# Fitting a nanobody to a TusA family sulfurtransferase

This site on a TusA family sulfurtransferase from Myxococcota posed a mixed chemical problem. Aliphatic and aromatic side chains lay on its helices among charged ones, next to a cysteine-bearing loop. A binder had to cover greasy surface without stranding polar groups away from water.

Target sequence: MAAHELDCKGLNCPMPIVRLSQAMRRLTAGEVIVIEADDPAFRADLEAWVRRFGHVIETFDAVTDRIVRATVKKS

Starting nanobody: EVQLVESGGGLVQPGGSLRLSCAASGRTDSIDYNGWFRQAPGKGRELVASISTRGGRTYYPDSVEGRFTISRDNAKRMVYLQMNSLRAEDTAVYYCAAFRFLEDEPVIIYWGQGTQVTVSS

Backbone model:
């Protein structure tokens, strides 16, 4: 299974979500993408975005004190 | 068909303040975020403030946090950037931006034409 990954460290809200929405166009339903970000607002933005467009956050992990990694499944 | 028009740029001394305004017209009810970007000569555009239209959450990069404040007046369809404690490195063209997220389509980013801010003694 080919992994899809986005590095959004250093990007400010809403830019990580902008990048994620663009990448989602290349995925089919059921595929996942892994995204790393360090913007404090990222979790709230991601949760609102997946709820609005019907996607799923499968995992959300702290990599460091600032960096988080989320696995998002396209529905 | 969102149009954005910036105003309020100009020449200001270091330590001074300036308030930028962005008048929005057209189909503004579907905008998800408003933001301000700046572009110094020879550099790319960088985001300096953003605000969500739902909930009013704001964000600032470290370089301007504590000095810049974004706000919205929904009734007047205005977005503002209050810039305090200005420094020479804040000199740039400032652009208002609006973000529209769409299902199954690319995000649409609307840009204004920009307003010059020059910080010089």
């Amino acid at each position: 299974m080919a992994a899809h990954e986005l590095d959004c460290k250093g990007l400010n809200c809403p830019m990580p979500i902008v990048r994620l929405s663009q990448a989602m166009r290349r995925l089919t339903a059921g595929e996942v993408i892994v995204i790393e970000a360090d913007d404090p607002a990222f979790r709230a933005d991601l949760e609102a975005w997946v709820r609005r467009f019907g996607h799923v956050i499968e995992t959300f992990d702290a990599v460091t004190d600032r960096i988080v990694r989320a696995t998002v499944k396209k529905s | 068909e969102v149009q954005l028009v910036e105003s309020g740029g100009g020449l200001v001394q270091p330590g001074g303040s300036l308030r930028l305004s962005c008048a929005a017209s057209g189909r503004t009810d579907s905008i998800d975020y408003n933001g301000w970007f700046r572009q110094a000569p020879g550099k790319g555009r960088e985001l300096v403030a953003s605000i969500s239209t739902r909930g009013g959450r704001t964000y600032y990069p470290d370089s301007v946090e504590g000095r810049f404040t974004i706000s919205r007046d929904n009734a007047k369809r205005m977005v503002y950037l209050q810039m305090n404690s200005l420094r020479a490195e804040d000199t740039a063209v400032y652009y208002c931006a609006a973000f529209r997220f769409l299902e199954d389509e690319p995000v649409i980013i609307y840009w204004g034409q920009g307003t010059q801010v020059t910080v010089s003694s």

All structures and binding changes here were computed predictions, not experimental observations. Numbering is sequential along each chain, not an antibody scheme. Substitutions were always in the nanobody, and each trial was built on and compared with the current lead, initially the starting design.

## Trial 1: F99W and F101N

This CDR3 pair was predicted to be very harmful. Phe99 had covered target Pro14, Met15 and Val18, while Phe101 lay against target Ile17, Val18, Ser21, Trp49 and Phe53. The variant could not be placed reliably. Tryptophan may have been too bulky, or asparagine too small and polar for that greasy patch.

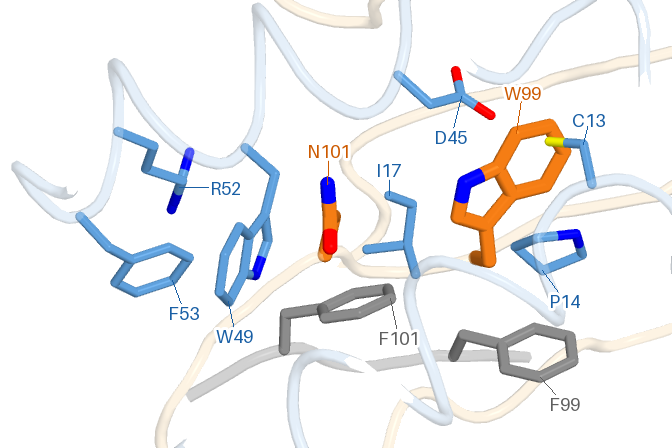
F99W and F101N near target Pro14, Ile17, Trp49 and Phe53, with old side chains gray, new ones orange and target residues blue. The close-ups each come from a single predicted structure, whose polar contacts are dashed; the description keeps to bonds found in a majority of the models.

## Trial 2: Y33F and S50Y

With these substitutions, the nanobody was predicted to bind worse. Tyr33 in CDR1 had touched target Pro14 and hydrogen-bonded to target Asp45, and Ser50 in CDR2 had hydrogen-bonded to the target's Cys13 backbone. No dependable pose emerged. Losing Tyr33's hydroxyl or crowding the loop with a ring at 50 could have been responsible.

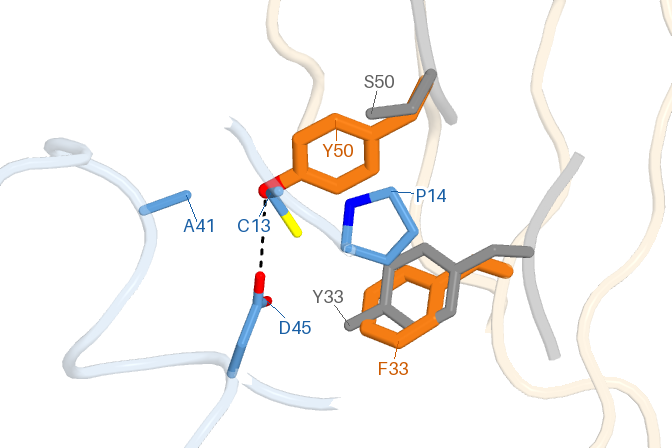
Y33F and S50Y beside target Cys13, Pro14 and Asp45.

## Trial 3: R54A, F99I and E105D

This variant was expected to be a much stronger binder and became the current lead. Alanine removed a CDR2 positive charge that had sat near target Arg52. In CDR3, Asp105 formed a salt bridge with target Arg25, which glutamate had only grazed. Framework Phe37 also reached target Met15.

Against that, Ile99 held only target Pro14, and Tyr33 lost its hydrogen bond. Better charge matching plausibly outweighed those losses, though no substitution was tested alone.

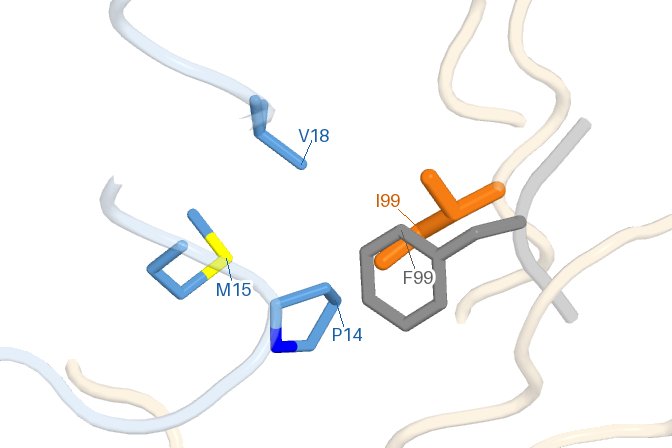
F99I with target Pro14, Met15 and Val18.

## Trial 4: S50T, Y59G and I99T

These substitutions were predicted to be very harmful. Tyr59 in CDR2 had rested on target Cys13 and Ala41, near the contacts made by Ser50 and Ile99. The new arrangement was uncertain. Glycine removed an entire ring and Thr99 reduced hydrophobic surface, probably leaving the target loop poorly covered.

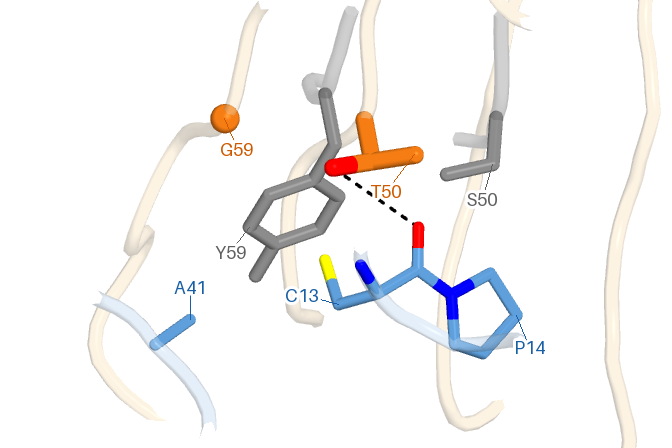
S50T and Y59G near target Cys13, Pro14 and Ala41.

## Trial 5: F101V, L102I and D105S

This CDR3 variant was predicted to bind far worse, and its position on the target was unresolved. Leu102 had only brushed target Phe53, so the other changes were likelier causes. Valine lacked Phe101's reach across the hydrophobic patch, and serine could not replace Asp105's salt bridge.

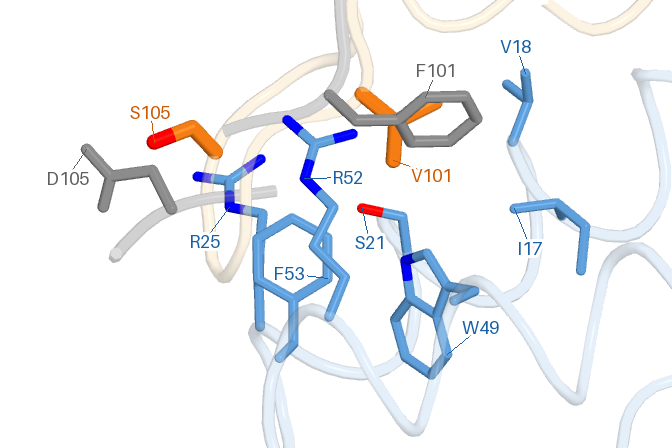
F101V and D105S among target Ile17, Arg25, Trp49 and Phe53.

## Trial 6: S52N and E103P

The pair was predicted to be helpful and was carried forward. Neither serine nor asparagine at CDR2 position 52 made a lasting contact, and Pro103 touched target Phe53 as glutamate had. Elsewhere, Val107 gained a backbone hydrogen bond to target Ser21, while Asp105 lost its salt bridge. Proline may have favored a useful CDR3 shape, but the contacts did not settle the cause.

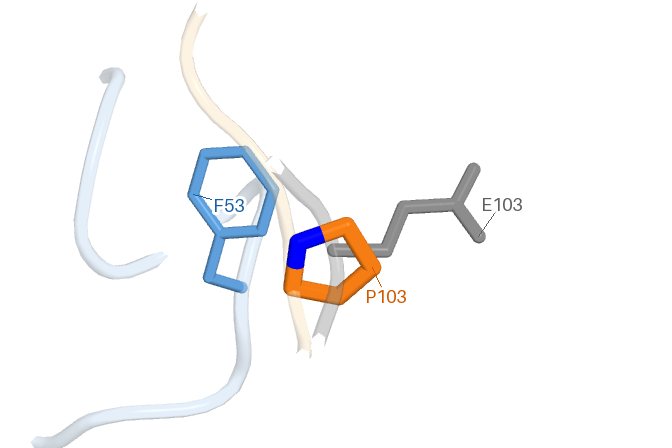
E103P next to target Phe53.

## Trial 7: F101K, L102V and P106A

A much weaker binder was expected from these CDR3 changes, and no trustworthy pose was found. Lysine put a charge where Phe101 had met hydrophobic surface, close to the target's positive Arg52. Alanine also replaced the rigid Pro106 ring that had leaned on target Arg25. Either could have mattered.

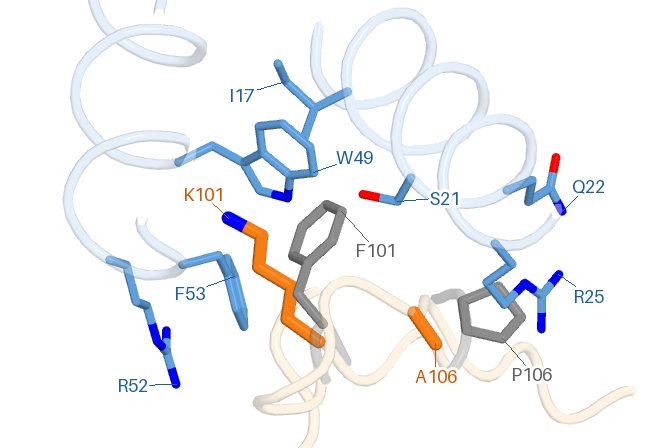
F101K and P106A near target Arg25, Trp49, Arg52 and Phe53.

## Trial 8: S50M, Y59L and P103N

The resulting design was predicted to bind far worse, with no clear placement. Methionine lacked the hydroxyl Ser50 offered the target's Cys13 backbone, and leucine lacked Tyr59's flat face. Replacing Pro103, which had touched target Phe53, may also have loosened CDR3.

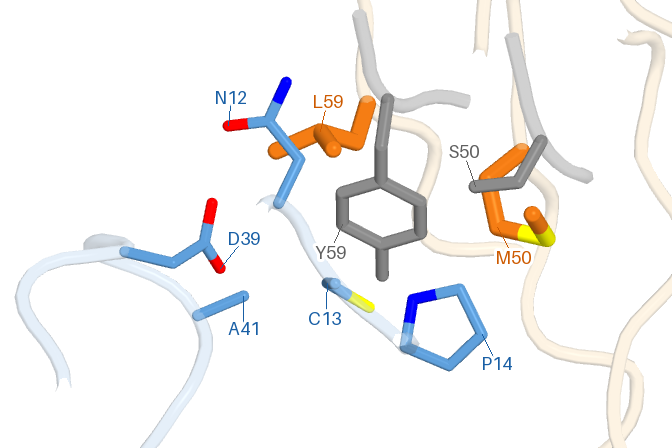
S50M and Y59L around target Asn12, Cys13 and Ala41.

## Trial 9: Y59F and F101Y

Although chemically modest, this pair was predicted to be very harmful. Phe59 kept tyrosine's contacts with target Cys13 and Ala41. Tyr101 retained target Ile17, Trp49 and Phe53 but lost Val18 and Ser21. Val107's backbone hydrogen bond also disappeared, while Tyr33 regained its bond to target Asp45. The added hydroxyl at 101 may have displaced the ring, though a cost from Y59F could not be excluded.

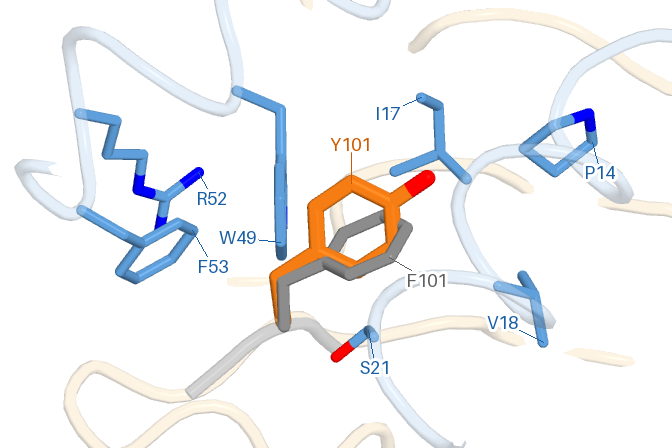
F101Y among target Ile17, Val18, Ser21, Trp49 and Phe53.

## Trial 10: Y33F and V107F

This design was expected to be a far weaker binder and could not be docked convincingly. Tyr33 had contacted target Cys13 and Pro14. Val107 had fitted against target Val18, Ser21 and Gln22, where a larger ring may have pushed CDR3 off the helix.

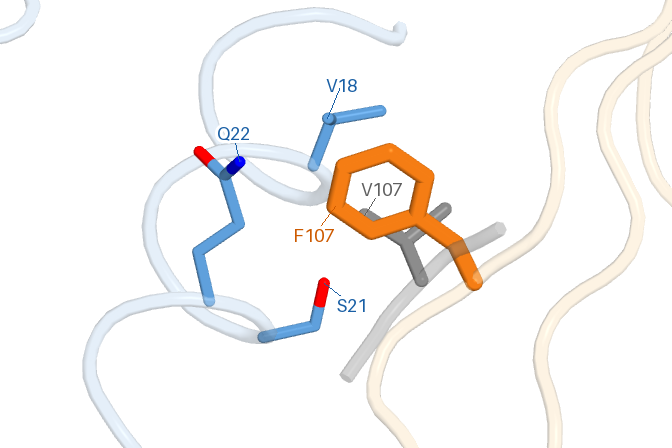
V107F beside target Val18, Ser21 and Gln22.

## Trial 11: I99F and P106E

This variant was predicted to bind better and became the current lead. The restored Phe99 covered target Pro14, Met15 and Val18, whereas isoleucine had made only glancing contacts. Glu106 lay against target Arg25, as proline had.

Phe101 and Asp104 gained backbone hydrogen bonds to target Arg52 and Arg25, respectively, and Asp105 formed a salt bridge with target Lys74. Pro103 left target Phe53, and Val107 left target Ser21. Fuller hydrophobic coverage and a resettled CDR3 may both have contributed.

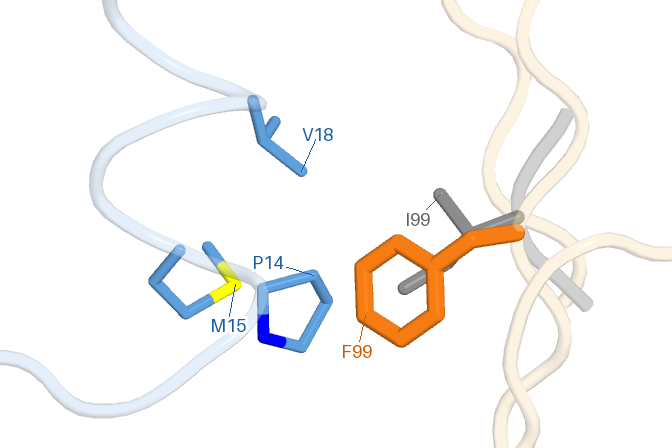
I99F with target Pro14, Met15 and Val18.

## Trial 12: R57W and D105P

These substitutions were predicted to be very harmful. CDR2 position 57 made no persistent contact before or after. Asp105, however, had hydrogen-bonded to target Ser21 and His55 besides pairing with Lys74. Proline gave up those bonds, instead touching target Met24 and Trp49 and making a backbone hydrogen bond to target Arg25. New contacts from Tyr33, Pro103 and Glu106 apparently could not compensate.

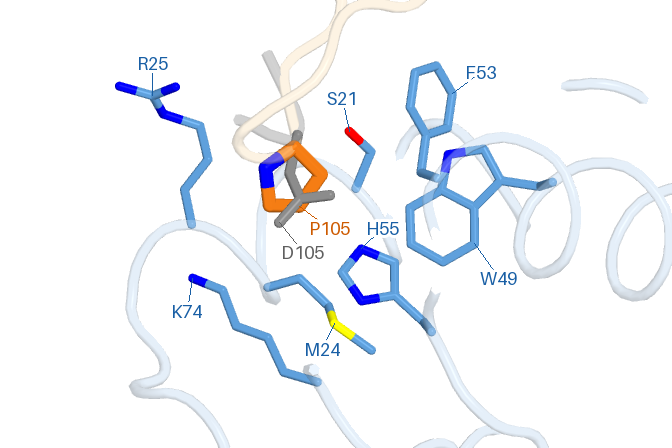
D105P among target Ser21, Met24, Arg25, His55 and Lys74.

## Trial 13: Y33E, D105E and V107L

Here the nanobody was predicted to bind much worse, and its pose was unreliable. Glu33 replaced a ring on target Cys13 and Pro14 with a negative charge near target Asp45. Glu105 kept its charge but may have been too long for aspartate's polar contacts. Leu107 added bulk where valine had met target Val18.

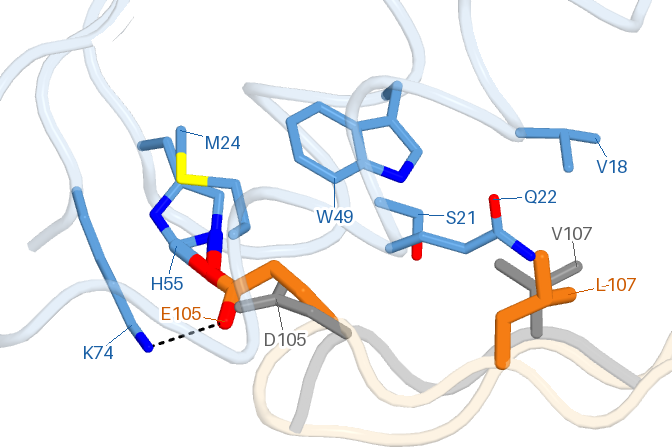
D105E and V107L near target Val18, His55 and Lys74.

## Trial 14: Y33I, D104Y and E106Q

A far weaker binder was expected, and the model found no convincing complex. Isoleucine removed Tyr33's ring from the target loop. Asp104 and Glu106 had both contacted target Arg25, so neutralizing them may have reduced attraction to that positive surface.

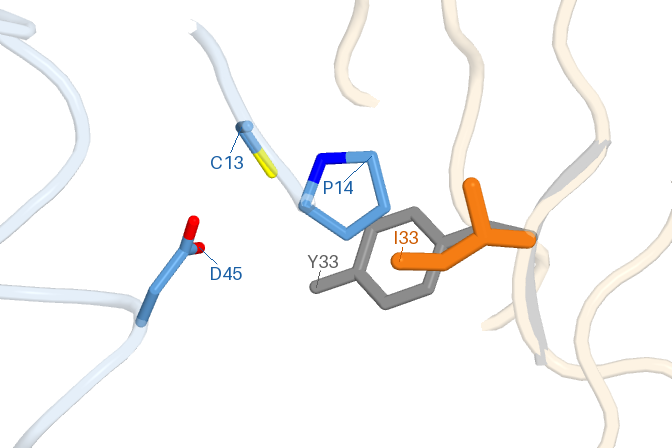
Y33I, laid onto the earlier design's pose, near target Cys13, Pro14 and Asp45.

## Trial 15: A54G and I109T

This pair was predicted to be harmful. Position 54 had no stable contact with either side chain, while Thr109 lost isoleucine's faint touch on target Val18. Such small contact changes explained little, though glycine may have made CDR2 more flexible.

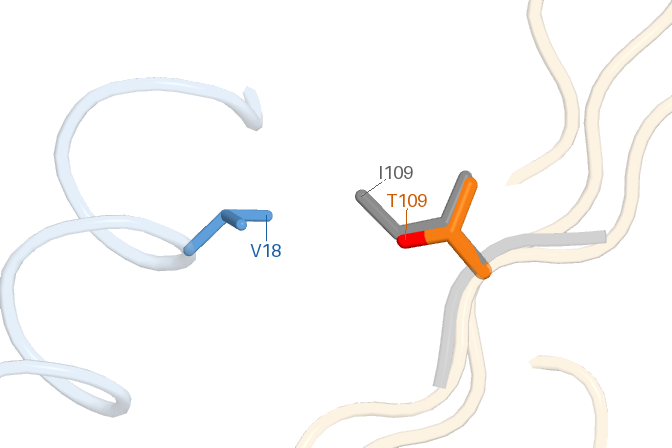
I109T near target Val18.

## Trial 16: S50R, L102I and E106F

The variant was predicted to bind far worse and had no well-defined pose. Arginine was probably too long for Ser50's place against the target's Cys13 backbone. Phe106 removed a negative charge beside target Arg25, while Leu102's contact with target Phe53 had been marginal.

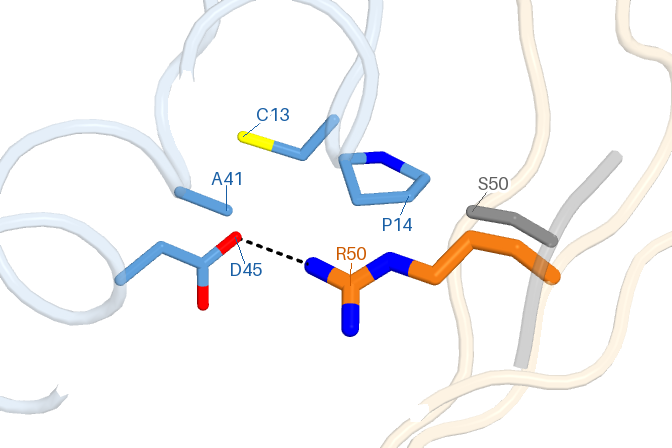
S50R beside target Cys13, Pro14, Ala41 and Asp45.

## Trial 17: S50K and Y59F

These CDR2 substitutions were predicted to be very harmful, leaving the binding geometry uncertain. Phenylalanine had preserved the contacts with target Cys13 and Ala41 in trial 9. That made lysine, long and charged in serine's place at the target backbone, the likelier cause.

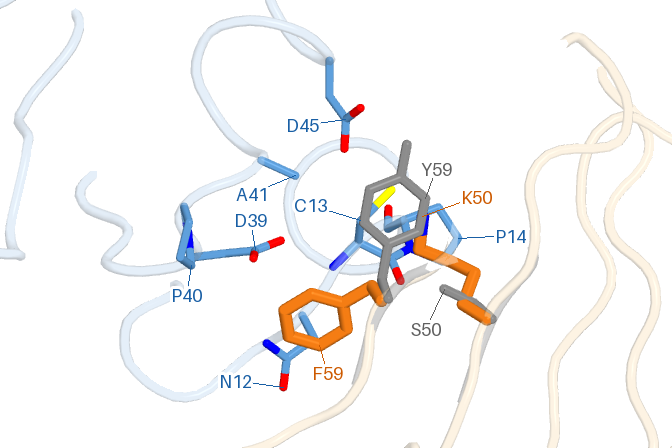
S50K and Y59F, laid onto the earlier design's pose, near target Asn12, Cys13 and Ala41.

## What this target wants from a binder

The best design came from trial 11. It carried S52N, R54A, E103P, E105D and P106E, had a confidently modelled interface, and was predicted to bind far better than the start.

Final sequence: EVQLVESGGGLVQPGGSLRLSCAASGRTDSIDYNGWFRQAPGKGRELVASINTAGGRTYYPDSVEGRFTISRDNAKRMVYLQMNSLRAEDTAVYYCAAFRFLPDDEVIIYWGQGTQVTVSS

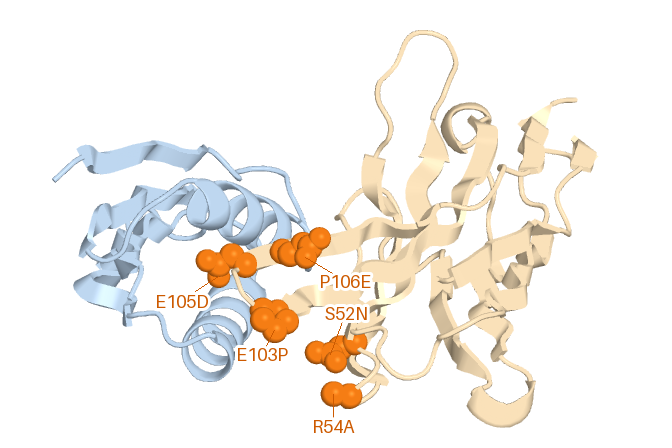
The final complex, with the target pale blue, the binder pale orange and side chains that differ from the start as orange spheres.

The predictions favored phenylalanines at binder positions 99 and 101, covering the target's hydrophobic surface from Pro14 to Val18 and across to Trp49 and Phe53. Isoleucine was tolerated at 99, but every variant that replaced Phe101 was predicted to bind far worse. At the target's Cys13 loop, they favored a small hydrogen-bonding Ser50 flanked by Tyr33 and Tyr59, with compact Val107 farther along at target Val18.

Around this core, they favored acidic binder residues facing target bases: Asp32 at Arg52, Asp62 at Arg66, Asp104 and Glu106 near Arg25, and Asp105 at Lys74. They argued against bulk at 50 or 107, polarity at 101, losing the carboxylate at 105, and positive charge near target Arg52. Because substitutions always came in groups, these preferences remained inferences about individual positions.